Side-chain changes in a nanobody modelled against a Dillenia turbinata MADS-box transcription factor

The surface the starting nanobody covers is a helix and an adjoining β-strand of a MADS-box transcription factor from Dillenia turbinata. It mixes aromatic and aliphatic side chains with charged ones and an exposed backbone edge. All structures here are computed, and every effect on binding is a prediction drawn from them, not a measurement.

Target sequence: MARRPTSGRKKIPIAKIENKDRLQVTFSKRKSGLFKKASELSILCGVEMAIVLFSPTGKVYSFGNPDVNSIANRFLREKPPPQGSSDAIHMVEARRIAKVHELNMELEYLLNQLEVEKKRGKALDEMLRTTQSQTVCEIQRLEQQLVSLEELKKNIDKPHERYGIGT

Starting nanobody: QVQLVETGGGLVQPGGSLKLSCAASGSDFRAYNMGWYRQAPGKQRELVATMYVSGGIASEDSVKGRFTISRDNAKNTVYLQMNSLKPEDTAVYYCNADLAGDDGEQYWGQGTQVTVSS

Predicted structure:
């Protein structure tokens, strides 16, 4: 008797999915789960993360906490460019990374210069307002002096000031 | 039970801007990862951007730098600011709420149409 019952055992297939539609659905579901787990890890362990994925169709997705660019830039600043004349691909990538870093440094410098110039402009505007305010205060002071002199003149001329004294 | 209502879609010329809004009601908004997906005719629904409760953001690279996701927990609303729109961005945009944690409870809005054409 060579008959076997229907086996409950499965051969474990090679891991790659052959059907393109099922591959895309599986990628989409697994990507979502991966990013959700990454977010949870960030909260639970207080870590920063960046993940970059290339889909089976060539689309690119990413997750970052706090954000992908800040983590990538920090990692690249702490890592020296690769040294190797025999690896032209690494040399091109290292030059691109160094150029991005150089441009970021220049941007930070220019933003600091802009802030200094804004503070100088605000200080000049305040000096102008103070000078204008001093002029207004001086006019008001002179007007008060004039009113006081006019009241003194009226009191000298009034006959009723002799009224309560004498006799 | 969470209800999601999208607004802000419409017709816009290439290079234009739109801001989508998704108002959520029914449950604690702070517990949900909030996201935007889009579906063009004949294509599968795909991720545009999701903001996780951690503050982390996942997004599709072609929209990076052009689309910005944000949320306002006090108003129970998630936004998608879309700048520099291209005809390829034409799709129905869906709001998604995904409960944080392992339980996987998700809700979807009915969608809002965005059309980019001259």

Residues are numbered sequentially along each chain, not by an antibody scheme. Each round alters the binder's parent sequence, meaning the best design up to that point.

Round 1 tests G101N in CDR3, where the glycine backbone hydrogen-bonds to target Lys36 and Glu40. According to the prediction, the variant binds better than the parent sequence. Asn101 keeps the Lys36 bond, loses the one to Glu40 and packs on target Leu111. Binder Leu99 also reaches Leu111, and binder Arg30 meets target Glu106 and Leu110. The gain probably comes from engaging this second helical surface, and G101N is carried forward.

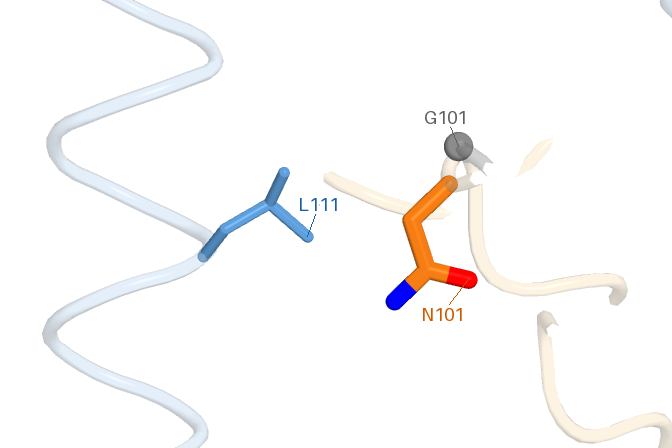
G101N near target Leu111, with the old binder laid onto the new pose; the old side chain is gray, the new one orange and target residues blue. Here and below, any dashes link polar atoms that lie close in one sampled model; some don't hold up in repeat predictions, and the text doesn't count them.

Round 2 tests S54K in CDR2, where the serine hydrogen-bonds to target Ser39 and packs on Ile43. For this change, the model expects binding to fall. Lys54 forms a salt bridge with target Glu40, but its hydrogen bond to Ser39 is gone, as are the contacts just gained by binder Arg30 and Leu99. In this background, those losses may outweigh the new charge pair.

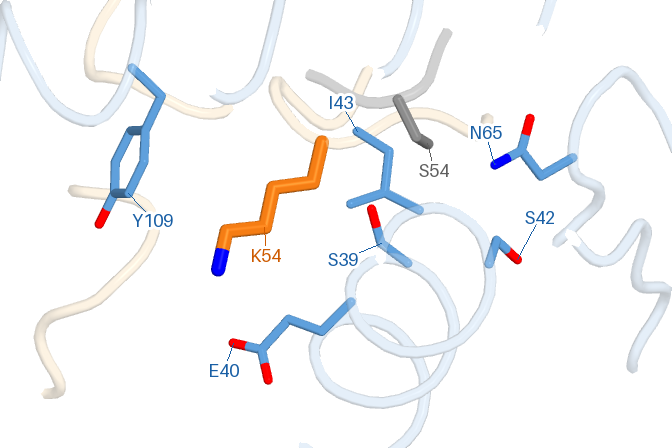
S54K among target Ser39, Glu40, Ser42 and Ile43.

Round 3 tests Y52P, replacing a CDR2 tyrosine that rests against target Phe35, Lys36, Ser39 and Phe63. The predicted binding outlook is strongly negative, and the model cannot place the variant reliably. Proline removes a broad aromatic surface and constrains the backbone, and either effect could be responsible.

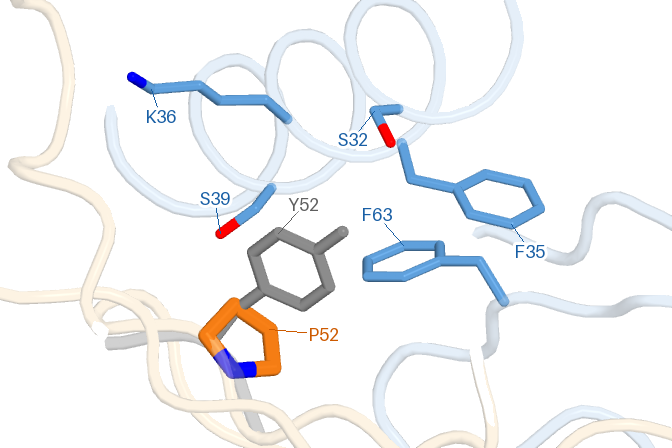
Y52P laid onto the earlier pose, beside target Phe35, Lys36, Ser39 and Phe63.

Round 4 tests D28Q in CDR1, where the aspartate only grazes target Leu110 and Leu114. Predicted binding goes up. Gln28 packs on both leucines and on target Gln113, and hydrogen-bonds to target Glu117, as binder Ser27 now does too. A longer, neutral side chain plausibly suits this hydrophobic and acidic patch better than a short acid. D28Q joins the parent sequence.

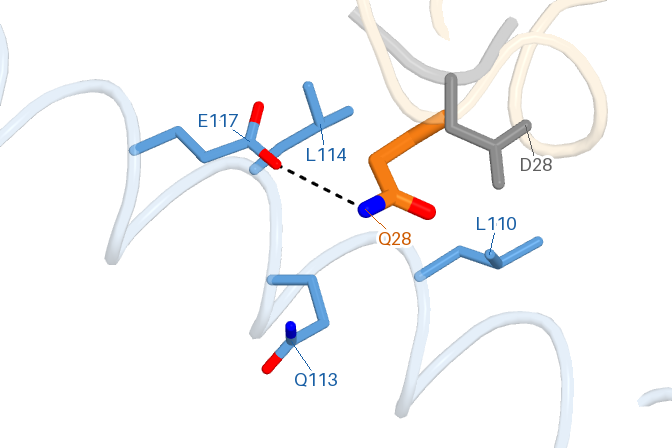
D28Q with target Leu110, Gln113, Leu114 and Glu117.

Round 5 tests S54K+I57S+L99F. In the parent sequence, Ser54 contacts target Ser39 and Ile43, Ile57 pairs its backbone with target Gly64, and Leu99 packs on target Leu111 and Leu114 while its backbone bonds to Lys36. With these changes, the predicted affinity rises. Lys54 now forms salt bridges with both target Glu40 and Glu108, Ser57 keeps the backbone pairing, and Phe99 lies against target Leu114, Glu115 and Lys118. Binder Tyr32 gains a hydrogen bond to Lys118, although several other CDR1 contacts lapse. No single change can take the credit, and the contrast with round 2 suggests that the value of Lys54 depends on its surroundings. All three changes are kept.

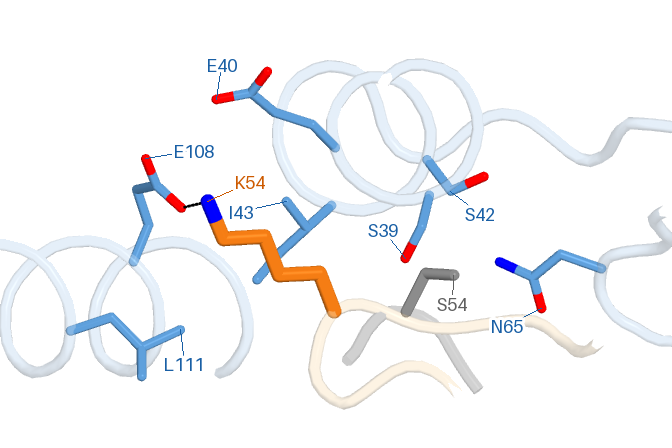
S54K with target Ser39, Glu40, Ile43, Glu108 and Leu111.

Round 6 tests N101I. By now Asn101 hydrogen-bonds to target Asn112 and Glu115 and to the backbone of Leu111, besides its own backbone bond to Lys36. The modelled interaction loses much of its strength against the parent sequence. Ile101 packs on Leu111 and Asn112 but makes none of these bonds, so hydrophobic contact seems a poor substitute for the amide.

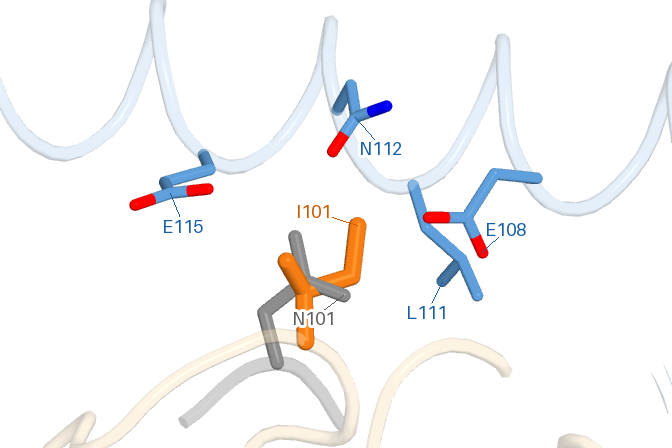
N101I with target Glu108, Leu111, Asn112 and Glu115.

Round 7 tests S59F in CDR2, where the serine pairs backbone to backbone with target Ser62. The variant is predicted to bind about as well as the parent sequence, which stays in place. The pairing survives and the ring finds no partner, as might be expected where the main chain does the work. Elsewhere, binder Lys64 loses its bond to Ser62, and binder Asp102 gains a salt bridge with target Lys37.

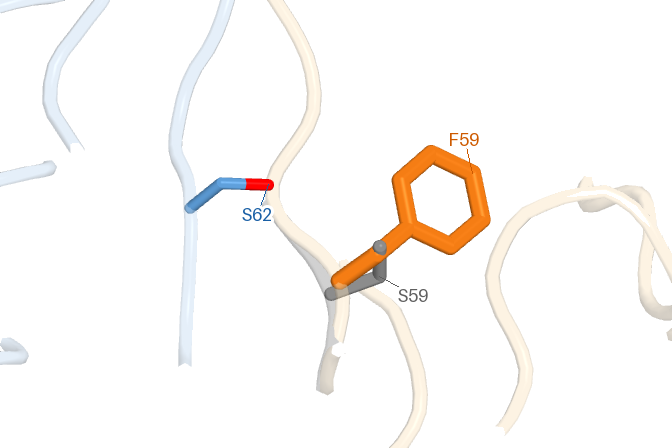
S59F beside target Ser62.

Round 8 tests G55D, at a CDR2 glycine whose backbone hydrogen-bonds to target Ser39. The model expects binding to fall sharply and gives no dependable arrangement for the complex. The loop may need glycine's flexibility or lack room for a charged side chain, but no contacts are available to tell.

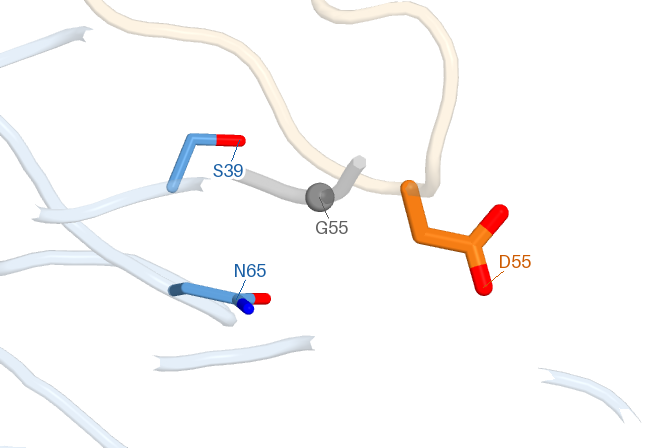
G55D laid onto the earlier pose, near target Ser39 and Asn65.

Round 9 tests S59W, at the same serine paired with target Ser62. The predicted outlook for binding is neutral, and the change is not adopted. As with phenylalanine, the backbone pairing holds, the ring adds no contact and binder Lys64 releases Ser62. This side chain probably points away from the target.

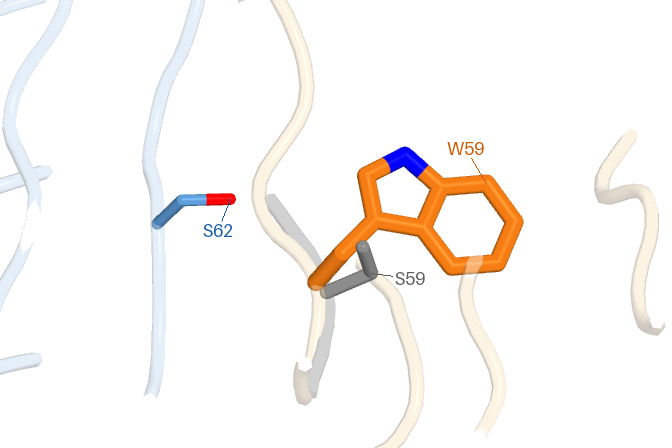
S59W beside target Ser62.

Round 10 tests G56A, at a CDR2 glycine in faint contact with target Phe63, Gly64 and Asn65. Computed binding goes down steeply. Ala56 packs on Phe63 and Asn65, but binder Tyr52, Lys54 and Tyr32 lose contacts with target Lys36, Ser39 and Lys118, respectively. Even a methyl group may be enough to unseat the loop.

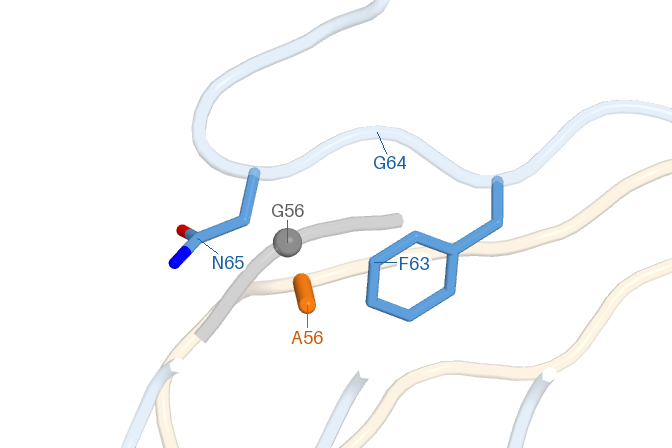
G56A against target Phe63, Gly64 and Asn65.

Round 11 tests F99N, removing the CDR3 ring that covers target Leu114, Glu115 and Lys118. With this change, the predicted affinity falls. Asn99 retains only the backbone bond to target Lys36, and the binder shifts, breaking links that include its Lys54 salt bridge to target Glu108. A large nonpolar side chain here appears to steady the binder on the second helical surface.

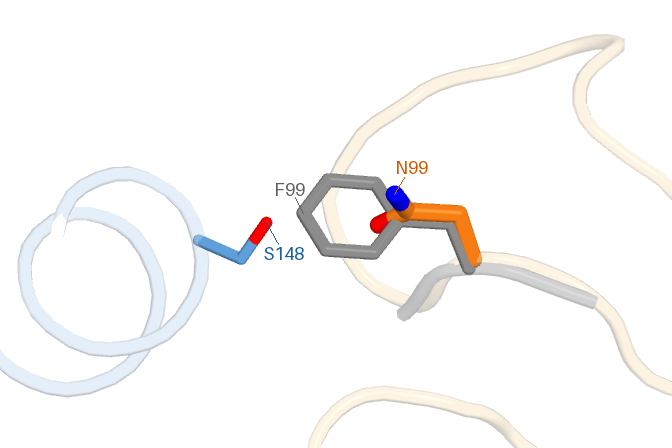
F99N with the old binder laid onto the new pose, and target Ser148 drawn.

Round 12 tests V53W, at a CDR2 valine that packs on target Leu111. The predicted interaction is far weaker than that of the parent sequence, and the binder's position becomes uncertain. Tryptophan is probably too large for the space the valine fills.

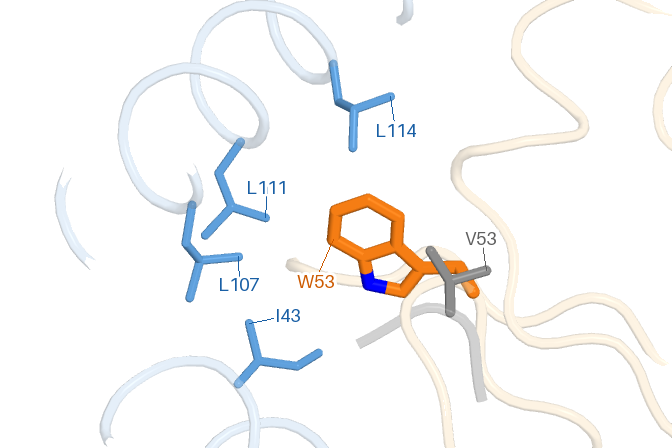
V53W with target Ile43, Leu107, Leu111 and Leu114.

Round 13 tests A58L, at a CDR2 alanine seated against target Phe35 and Phe63. According to the prediction, the variant binds worse than the parent sequence. Leu58 additionally touches target Tyr61 and Ser62, and new salt bridges appear in CDR3, so the contacts do not explain the decline. Crowding beside the paired strand is one possibility.

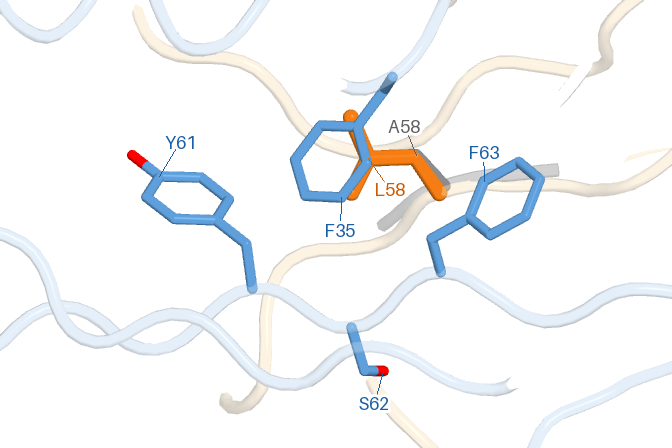
A58L among target Phe35, Tyr61, Ser62 and Phe63.

Round 14 tests Q28I+S57G+A100L. Gln28 packs on target Leu114, Ser57 pairs with target Gly64, and Ala100 packs on target Leu111. The model expects a large drop in binding and settles on no credible complex. A loosened strand or added bulk against the helix could contribute, but the effects cannot be separated.

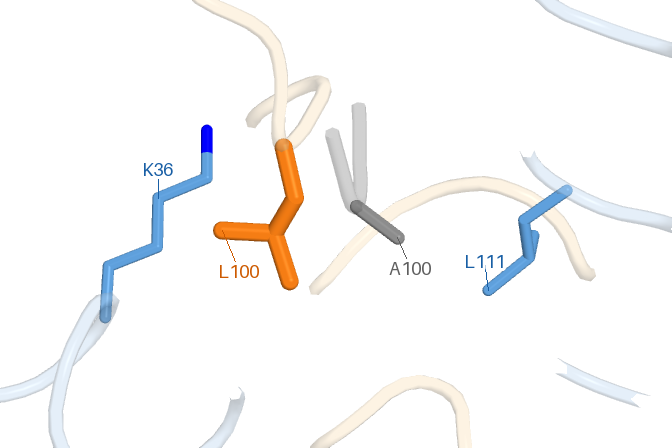
A100L laid onto the earlier pose, near target Lys36 and Leu111.

Round 15 tests Y32F+Y52G+G56K. Tyr32 hydrogen-bonds to target Lys118, Tyr52 covers the patch around target Phe35 and Phe63, and Gly56 skims the end of the target strand. The computed outlook is strongly negative, again without a reliable placement. Rounds 3 and 10 make positions 52 and 56 plausible causes, though neither tested these particular substitutions.

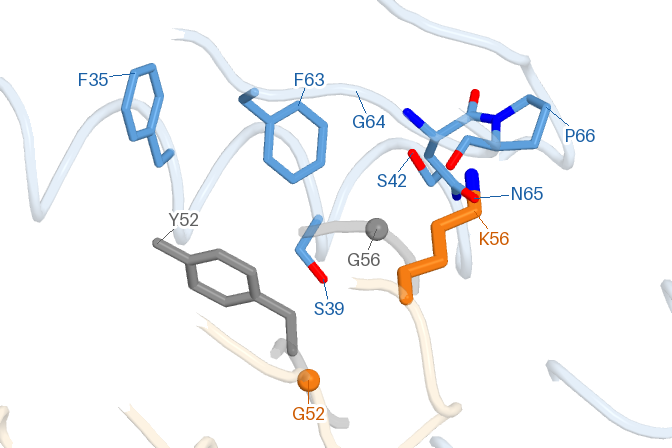
Y52G and G56K laid onto the earlier pose, near target Phe35, Ser39, Phe63, Gly64 and Asn65.

Round 16 tests S57E+A100V+N101S. Ser57 pairs with target Gly64, Ala100 touches target Leu111, and Asn101 bonds to target Lys36, Leu111, Asn112 and Glu115. Predicted binding goes down. Glu57 preserves the pairing, but Val100 leaves Leu111, Ser101 keeps only the Lys36 bond and some packing on Glu115, and binder Phe99 slips off target Leu114. Loss of the amide's hydrogen bonds would fit round 6, although this round does not isolate it.

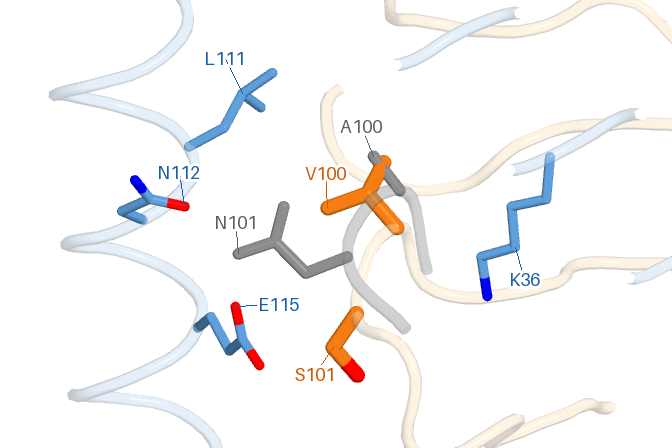
N101S and A100V with target Lys36, Leu111, Asn112 and Glu115.

The best design overall is the round 5 sequence, carrying D28Q+S54K+I57S+L99F+G101N. It is predicted to bind far better than the starting nanobody, with moderate confidence in the modelled interface.

Final nanobody: QVQLVETGGGLVQPGGSLKLSCAASGSQFRAYNMGWYRQAPGKQRELVATMYVKGGSASEDSVKGRFTISRDNAKNTVYLQMNSLKPEDTAVYYCNADFANDDGEQYWGQGTQVTVSS

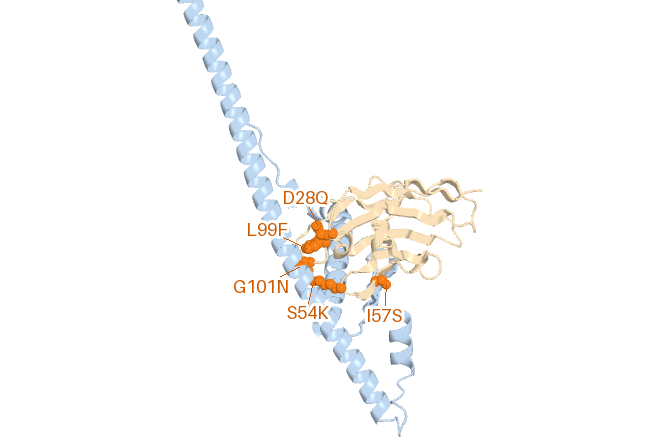
The final complex, with the target pale blue, the binder pale orange and the side chains that differ from the start as orange spheres.

The predictions favor a binder that pairs with the target's strand while spanning both helical surfaces. Binder positions 57, 59 and 61 bond through their backbones to target Gly64, Ser62 and Val60, and aromatic bulk at 59 adds nothing. Beside them, the favored arrangement has Tyr52 over target Phe35 and Phe63, glycines at 55 and 56, and compact residues at 53 and 58.

Along the target stretch from Leu111 to Lys118, the models prefer a hydrogen-bonding amide at binder position 101, a large nonpolar residue at 99 and glutamine over aspartate at 28. Lys54 can reach target Glu40 and Glu108, but is favored only in combination with other changes. The predictions argue against removing the ring at 52, enlarging 53, 55, 56 or 58, placing a small polar residue at 99, and trading the hydrogen bonds at 101 for hydrophobic bulk.